User: The target is a bacteriocin transport accessory protein from Bacilli: MGIIKGNIETGGIKELHAKRLVSLLKSNKKYYLYIGFQECPYCRDFSETLREFSSNANLPIYYFNLNSGNSKLNESDKKFIEKVLNESVNLRGTPTFLKIEKKKIIAKFEGSQTTIRDLNDIN

The starting design is a nanobody: EVQVVESGGGLVQPGGSLRLSCAASGFTFDSDSSVMAWYRQAPGNQHERVAIIFGKSFKLYPDSVKGRFTISRDNAKNTGYLQMNSLKSEDTAVYYCARRVYDSSGSNHTDYWGQGTQVTVSS

Backbone model:
């Protein structure tokens, strides 16, 4: 895991750009979603916890890097992703870690103080 | 001591524009790790978030102001902004800037609020 700057995928965690995130959010799949950005030092601290969790995670873990933005989406998809992040997730800061099942947010943790125990409790 | 001061409010006719400023002191505004938001509150209502920016460029707006309001930041001046165009009577409110500052560990954060600046949209 280590540094968030583009290396997160090597730990069994798949980084998503906006188009793939839209597809995932519209699906009926079950997964974890981590939201952060490269310059966020608190996201770097959280990456150690996430790496430990990923070794025993029962669902896929995805990462959305806010630096990638959503400017390449068509207007409908842009509206959709922004509405989900603003209203359903109520994104207020990073890191934010979510468990999502069939379009519903089952759990939400905010901040780097999220522990491996917190994550294991929702595994 | 960290202080956040809003300015730029006033009386404006419908269709007009205002630019609010959010000056900060007592910490360095780092575009790469910080979160800034604008909230508004009209009499009898709860606070409504009208803009948020994560890091350098990822911005979210509710449908009520999308396309009319723009959040931005100028790190050299340690100042954030809210450009409000095409103002409507419904935009009448006290506007608050909130800045999220993380401690050095990233485990905790403090949100700093200013005292607010009044915007009145009236013919």
């Amino acid at each position: 895991m280590g540094i968030i700057k583009g290396n997160i995928e090597t730990g069994g965690i798949k980084e998503l750009h906006a188009k793939r995130l839209v597809s995932l959010l519209k699906s009926n799949k079950k997964y974890y979603l981590y939201i952060g950005f490269q310059e966020c030092p608190y996201c770097r601290d959280f990456s150690e916890t996430l790496r430990e969790f990923s070794s025993n995670a029962n669902l896929p873990i995805y990462y959305f890097n806010l630096n990638s933005g959503n400017s390449k989406l068509n207007e409908s998809d842009k509206k959709f992703i922004e509405k989900v992040l603003n209203e359903s997730v109520n994104l207020r800061g990073t890191p934010t870690f979510l468990k999502i099942e069939k379009k519903k947010i089952i759990a939400k943790f905010e901040g780097s103080q999220t522990t491996i125990r917190d994550l294991n409790d929702i595994n | 001591e960290v202080q956040v001061v809003e300015s730029g409010g006033g009386l404006v006719q419908p269709g007009g524009s205002l630019r609010l400023s959010c000056a900060a002191s007592g910490f360095t505004f780092d575009s790469d790790s910080s979160v800034m938001a604008w909230y508004r509150q009209a009499p009898g209502n709860q606070h409504e978030r009208v803009a948020i920016i994560f890091g350098k460029s990822f911005k979210l707006y509710p449908d009520s102001v999308k396309g009319r309001f723009t959040i931005s930041r100028d790190n050299a001046k340690n100042t954030g902004y809210l450009q409000m165009n095409s103002l409507k009577s419904e935009d009448t409110a006290v506007y608050y800037c909130a800045r999220r500052v993380y401690d050095s560990s990233g485990s905790n954060h403090t949100d700093y609020w200013g005292q607010g600046t009044q915007v009145t949209v009236s013919s």

How does it sit on the target?

Expert: Its CDR2 residues F54, F58 and L60 cover a hydrophobic patch formed by target L66, L85 and L91. Framework R49 hydrogen-bonds to target N86 and L91, while binder D63 and K66 form salt bridges with target K83 and E82. CDR1 touches target P41, and CDR3 reaches target Y42, R92, T94 and S112. Numbering is sequential along each chain, not an antibody scheme. All structures and outcomes here are model predictions, untested by experiment.

User: Replacing F with Y at position 54 leaves binding about equal. True or false?

Expert: False; predicted binding is worse. Binder F54 lies against target L66, L91, R92 and G93. Tyrosine reaches target F37 and hydrogen-bonds to the L91 backbone but leaves R92 and G93, apparently a poor exchange. The start remains the working design.

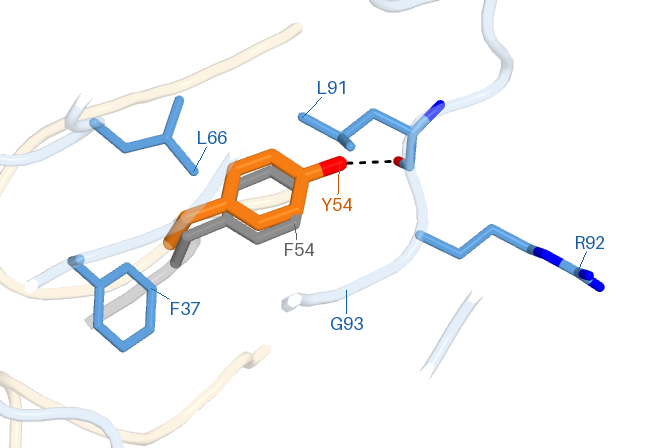
F to Y at position 54 near target F37, L66 and L91, with the old side chain gray, the new one orange and target residues blue. Dashes in these pictures mark polar contacts in a single prediction; some don't hold up in repeat predictions, and the text doesn't count them.

User: Should I expect F to V at position 58 to boost binding?

Expert: No, expect a steep decline. The ring of binder F58 spans target F64, L66, G69, N70 and L85. Valine is probably too small to fill that space, though this design cannot be placed reliably on the target. F58 stays.

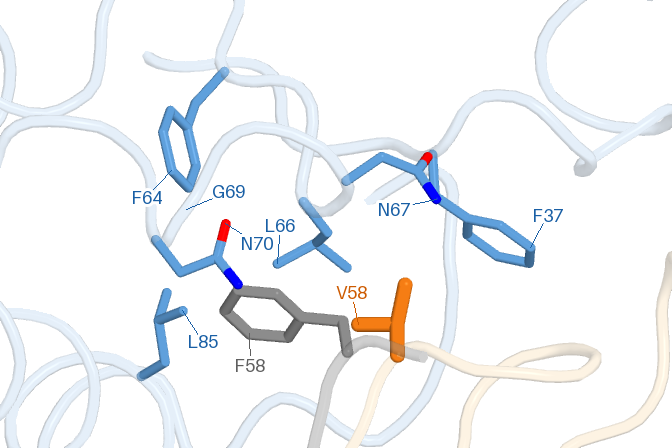
F to V at position 58, near target F64, L66 and L85.

User: What happens to affinity with F to L at position 54?

Expert: Predicted affinity rises. Leucine keeps target L91 and G93 while giving up L66 and R92. Nearby, binder L60 gains target L91, and the backbone of binder K56 hydrogen-bonds to target N67. A smaller hydrophobic side chain may let its neighbours settle better. This becomes the working design.

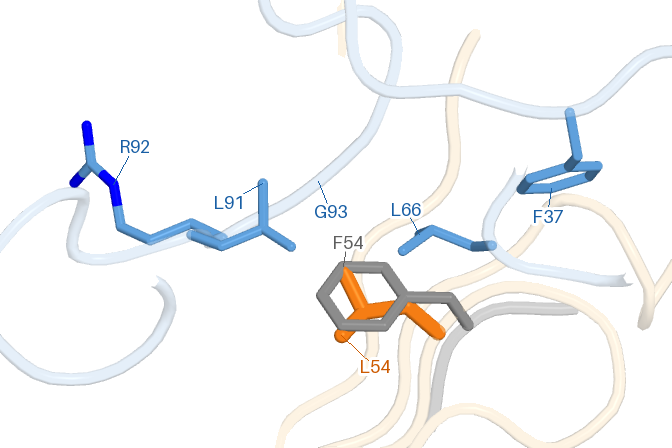
F to L at position 54, near target L66, L91 and G93.

User: Do D to F at position 30, G to Y at 55 and L to F at 60 together tend to improve or spoil binding?

Expert: They are predicted to spoil it badly, and are dropped. Binder D30 has no stable contact, G55 grazes target F37 and N67, and binder L60 nestles among target E82, L85, N86 and L91. New rings might crowd the interface, but no dependable structure emerges and no single replacement can be blamed.

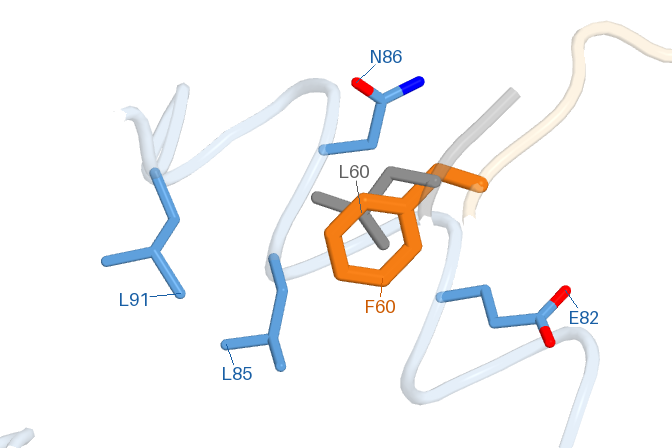
L to F at position 60, among target E82, L85, N86 and L91.

User: With S to R at position 107, binding stays about equal. True or false?

Expert: True, as modelled. Both residues rest against target Q113. A backbone hydrogen bond to target S112 disappears at no evident net cost. The working design keeps serine.

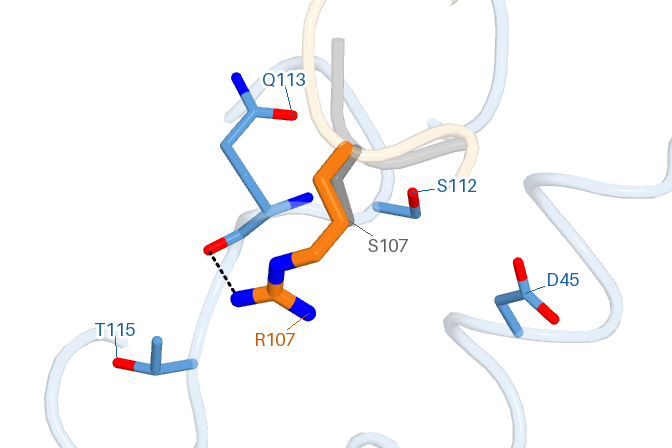
S to R at position 107, near target S112 and Q113.

User: Should I expect a boost from Y to G at position 102, G to S at 106 and H to Y at 109?

Expert: Yes, a boost is predicted. Binder positions 102 and 106 lose hydrogen bonds to target T94 and S112 respectively, and 109 has no lasting contact before or after. The gains lie elsewhere: binder D32 meets target E39, binder D103 meets target Y42, and the backbone of binder Y61 bonds to target N86. CDR3 may be rearranging, though the credit cannot be divided. All three enter the working design.

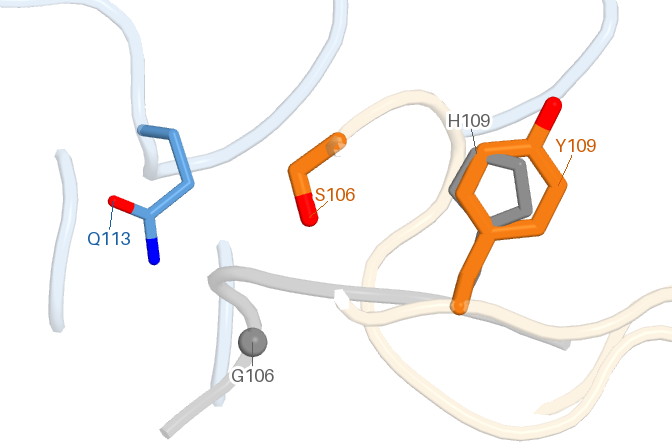
G to S at position 106 and H to Y at 109, with target Q113 and the old binder overlaid on the new pose.

User: What does D to L at position 32 do to affinity?

Expert: Computed affinity holds steady. Either side chain leans on target E39, so removing the negative charge seems to matter little. Aspartate stays.

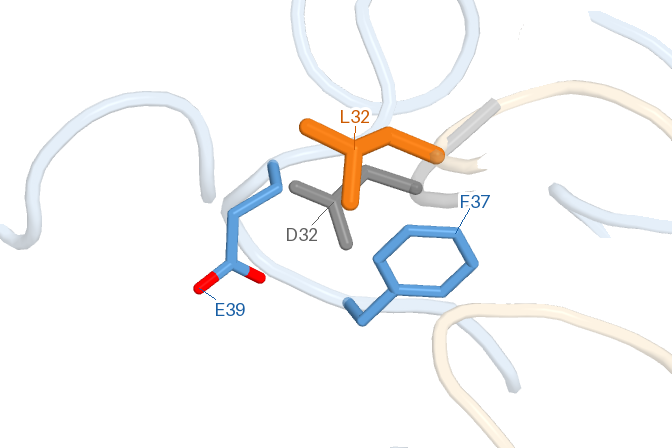
D to L at position 32, beside target F37 and E39.

User: Is binding improved or spoiled by Y to W at position 61, G to L at 102 and D to P at 103?

Expert: The prediction is that they spoil it. Binder L102 gains contact with target Y42, but binder W61 loses the backbone bond to target N86. Proline gives up all of aspartate's contacts with target Y42, G111 and S112, including hydrogen bonds to S112. Those losses plausibly outweigh the gain, and none of the three is kept.

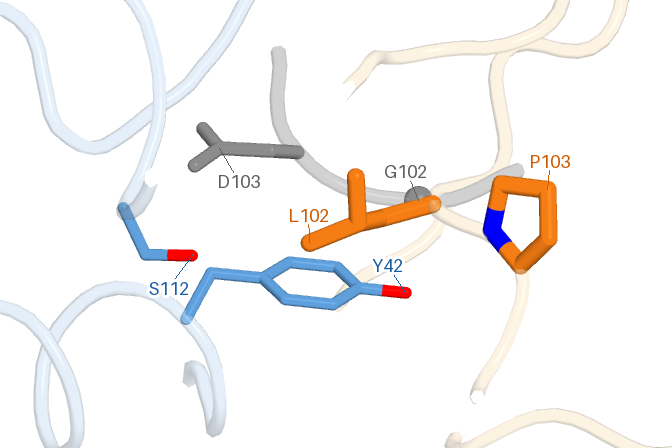
D to P at position 103 and G to L at 102, near target Y42 and S112, with the old binder overlaid.

User: A design with F to I at position 58, S to Q at 104 and S to N at 105 binds about as well as the working design. True or false?

Expert: False; modelled binding is far worse. Isoleucine holds target L66 but no longer reaches L85. Binder Q104 loses serine's hydrogen bond to the target T94 backbone, while binder 105 is marginal either way. Binder D103 also loses target Y42 and a bond to S112. The result echoes valine at 58, though the causes are mixed here. All three are discarded.

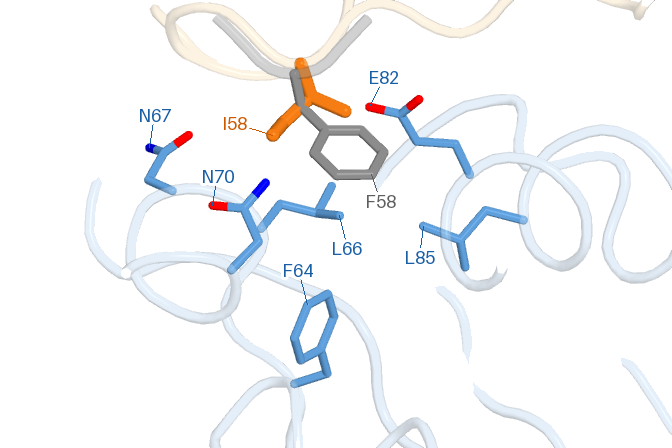
F to I at position 58, near target F64, L66 and L85.

User: Should I expect L to W at position 60 to strengthen binding?

Expert: No, expect a large decline. Tryptophan leaves target E82, L85 and L91 for K83 and E87, retaining only N86. The whole binder shifts, its R49 loses the bond to target L91, and CDR1 loses target E39 and P41. The double ring is probably too bulky for this site, so leucine stays.

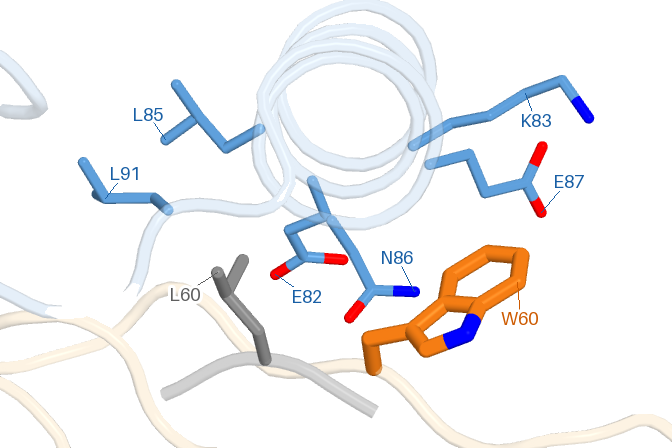
L to W at position 60, near target K83, L85, N86 and L91.

User: What happens to affinity with D to Y at position 32, S to T at 33 and L to N at 54?

Expert: Predicted affinity falls sharply, and no trustworthy binding arrangement emerges. In the working design, which stands, D32 and S33 touch target E39 and P41, and binder L54 touches target L91 and G93. Polar asparagine may suit that hydrophobic patch poorly, but the CDR1 replacements could also contribute.

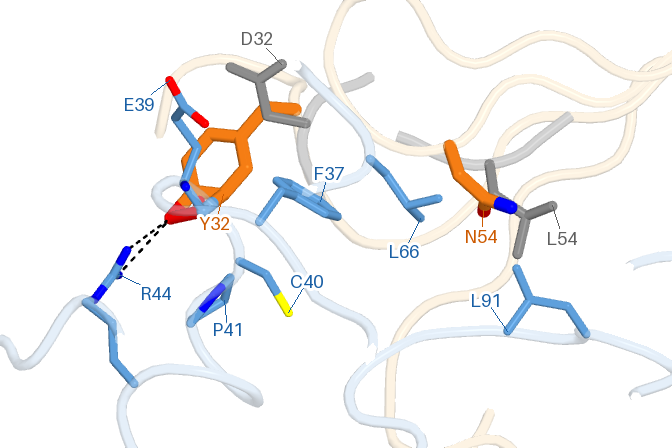
L to N at position 54 and D to Y at 32, near target E39, P41, L66 and L91.

User: Does S to R at position 105 tend to improve or spoil binding?

Expert: It seems to do neither in the predictions. Serine skims target E110 and G111, and arginine merely brushes target D45 and Q113, forming no salt bridge. Serine is retained.

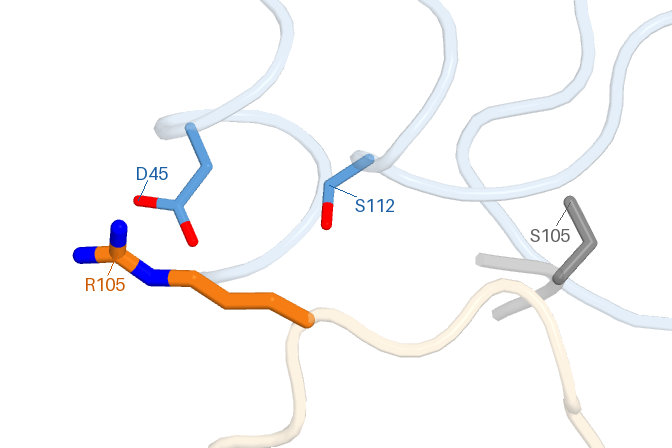
S to R at position 105, near target D45 and S112, with the old binder overlaid.

User: R to P at position 100 leaves binding about equal. True or false?

Expert: True, by prediction. Arginine's hydrogen bond to the target R92 backbone vanishes, and proline makes no regular contact, while binder L54 gains target L66. The bond appears dispensable or compensated. The working design keeps arginine.

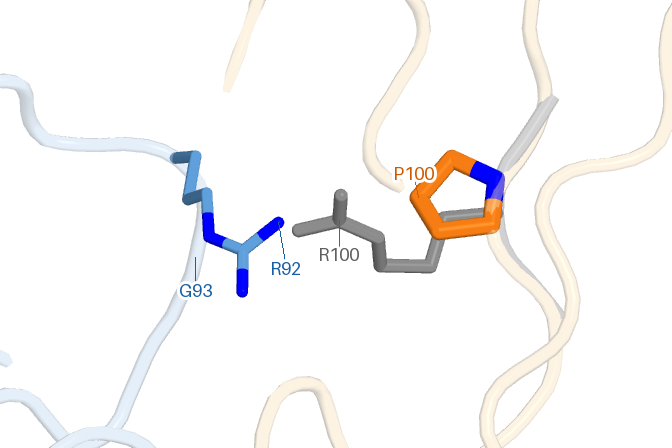
R to P at position 100, near target R92 and G93.

User: Should I expect a boost from L to I at position 60?

Expert: No, expect a decline. Isoleucine keeps target N86 and L91 but loses E82 and L85. Binder Y61 loses its backbone bond to target N86, although binder K66 gains a salt bridge with target E82. The two side chains are the same size, so branching next to the backbone probably fits less well. Leucine stays.

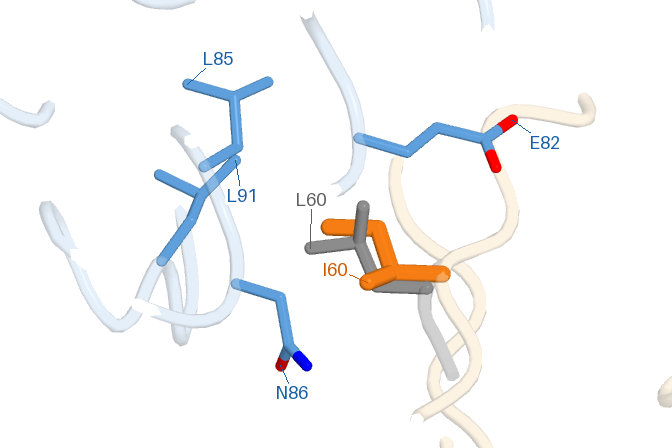
L to I at position 60, among target E82, L85, N86 and L91.

User: How does affinity respond to T to Y at position 110?

Expert: Computed affinity rises. Threonine has no persistent contact, and tyrosine only grazes target R92, which hardly explains the gain. The effect may be indirect, since binder L54 now meets target L66 and R92 while releasing G93. Y110 joins the working design.

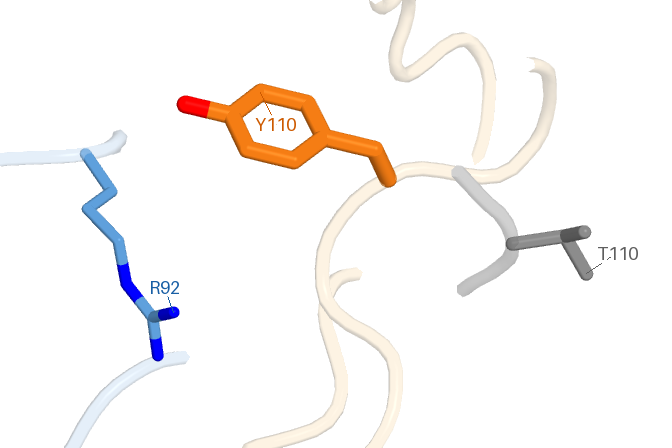
T to Y at position 110, near target R92, with the old binder overlaid.

User: Do I to M at position 52, L to G at 60 and Y to F at 61 improve or spoil binding?

Expert: They are expected to spoil it severely. Methionine loosens isoleucine's contact with target R92, and glycine, having no side chain, abandons target E82, L85 and L91. Either ring at binder 61 only skims target N86. Binder R49 also loses its bond to target L91. The gap at 60 is a plausible cause, though not isolated, and the design is set aside.

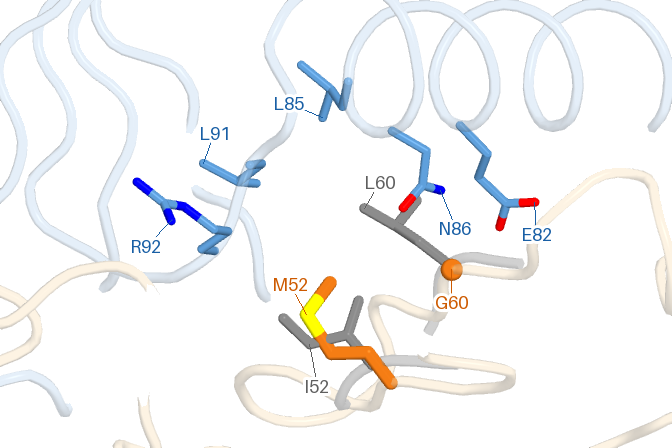
L to G at position 60 and I to M at 52, near target L85, N86, L91 and R92.

User: Going back from L to F at position 54 leaves binding about equal. True or false?

Expert: False; predicted binding is worse. Phenylalanine keeps target L66, L91 and R92 and adds G93, while binder F58 gains target F64 and G69. Yet binder K56 loses its backbone bond to target N67. That bond accompanies leucine in both comparisons, suggesting that loop fit matters more than extra contact. Leucine stays.

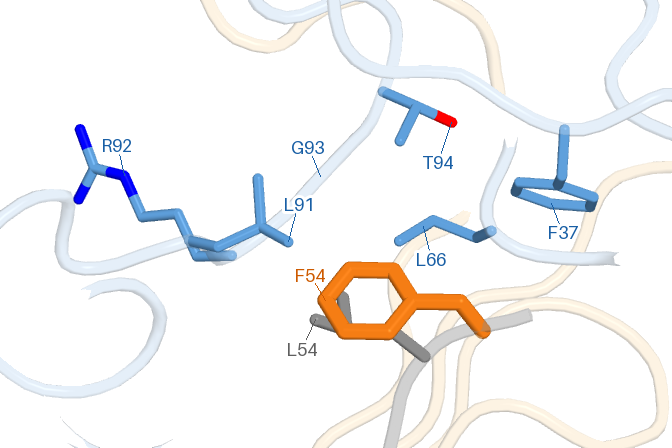
L to F at position 54, near target L66, L91, R92 and G93.

User: Should I expect a boost from V to E at position 35, D to I at 103 and Y to D at 109?

Expert: No, expect a decline. Binder E35 gains a hydrogen bond to the target T94 backbone. Binder I103 keeps target Y42 but loses the bonds to S112. In the working design, Y109 now lies against target R92, G93 and E110 and bonds to the backbone of the first two; aspartate trades this for a salt bridge with R92. The new polar contacts apparently fail to repay the losses, and none of these replacements is kept.

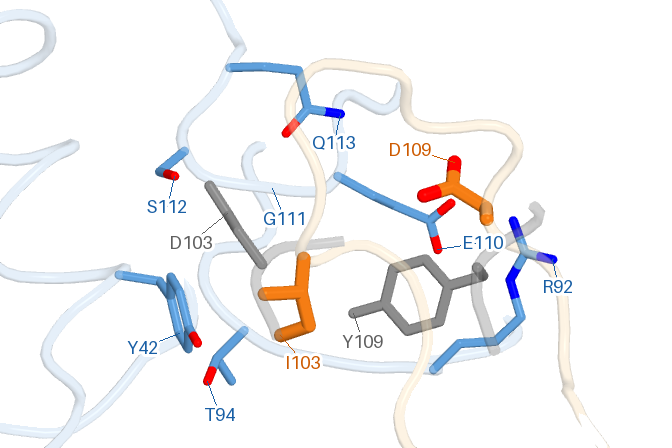
D to I at position 103 and Y to D at 109, near target Y42, R92, E110 and S112.

User: Which design is best overall?

Expert: The one carrying F to L at position 54, Y to G at 102, G to S at 106, H to Y at 109 and T to Y at 110. It is predicted to bind far better than the start, with a confidently modelled interface. Its sequence is: EVQVVESGGGLVQPGGSLRLSCAASGFTFDSDSSVMAWYRQAPGNQHERVAIILGKSFKLYPDSVKGRFTISRDNAKNTGYLQMNSLKSEDTAVYYCARRVGDSSSSNYYDYWGQGTQVTVSS

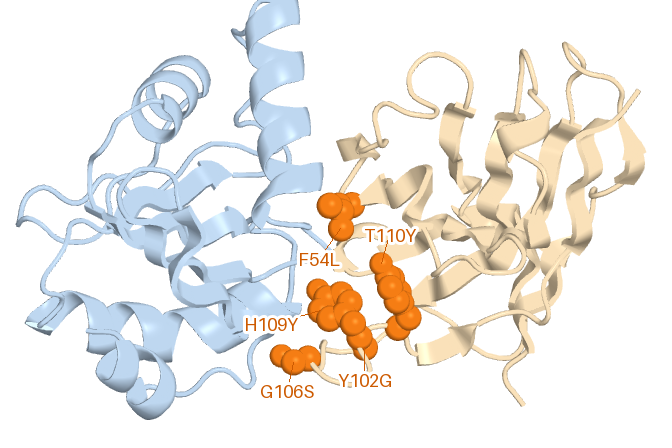
The final complex, with the target pale blue, the binder pale orange and side chains that differ from the start as orange spheres.

User: What does this target want from a binder?

Expert: The predictions favor closely fitted hydrophobic side chains over target L66, L85 and L91: leucine at binder 54, phenylalanine at 58 and leucine at 60. They disfavor rings at 54, valine at 58, and tryptophan or isoleucine at 60.

Around that core, the favored design has hydrogen bonds from binder R49 to target N86 and L91, binder K56 to target N67, binder D103 to target S112, and binder Y109 to target R92 and G93. Tyrosine at binder 110 helps as a single replacement, whereas the case for G102, D103, S106 and Y109 rests on combined replacements. Binder positions 32, 100, 105 and 107 tolerate the single replacements tried, without predicted gain.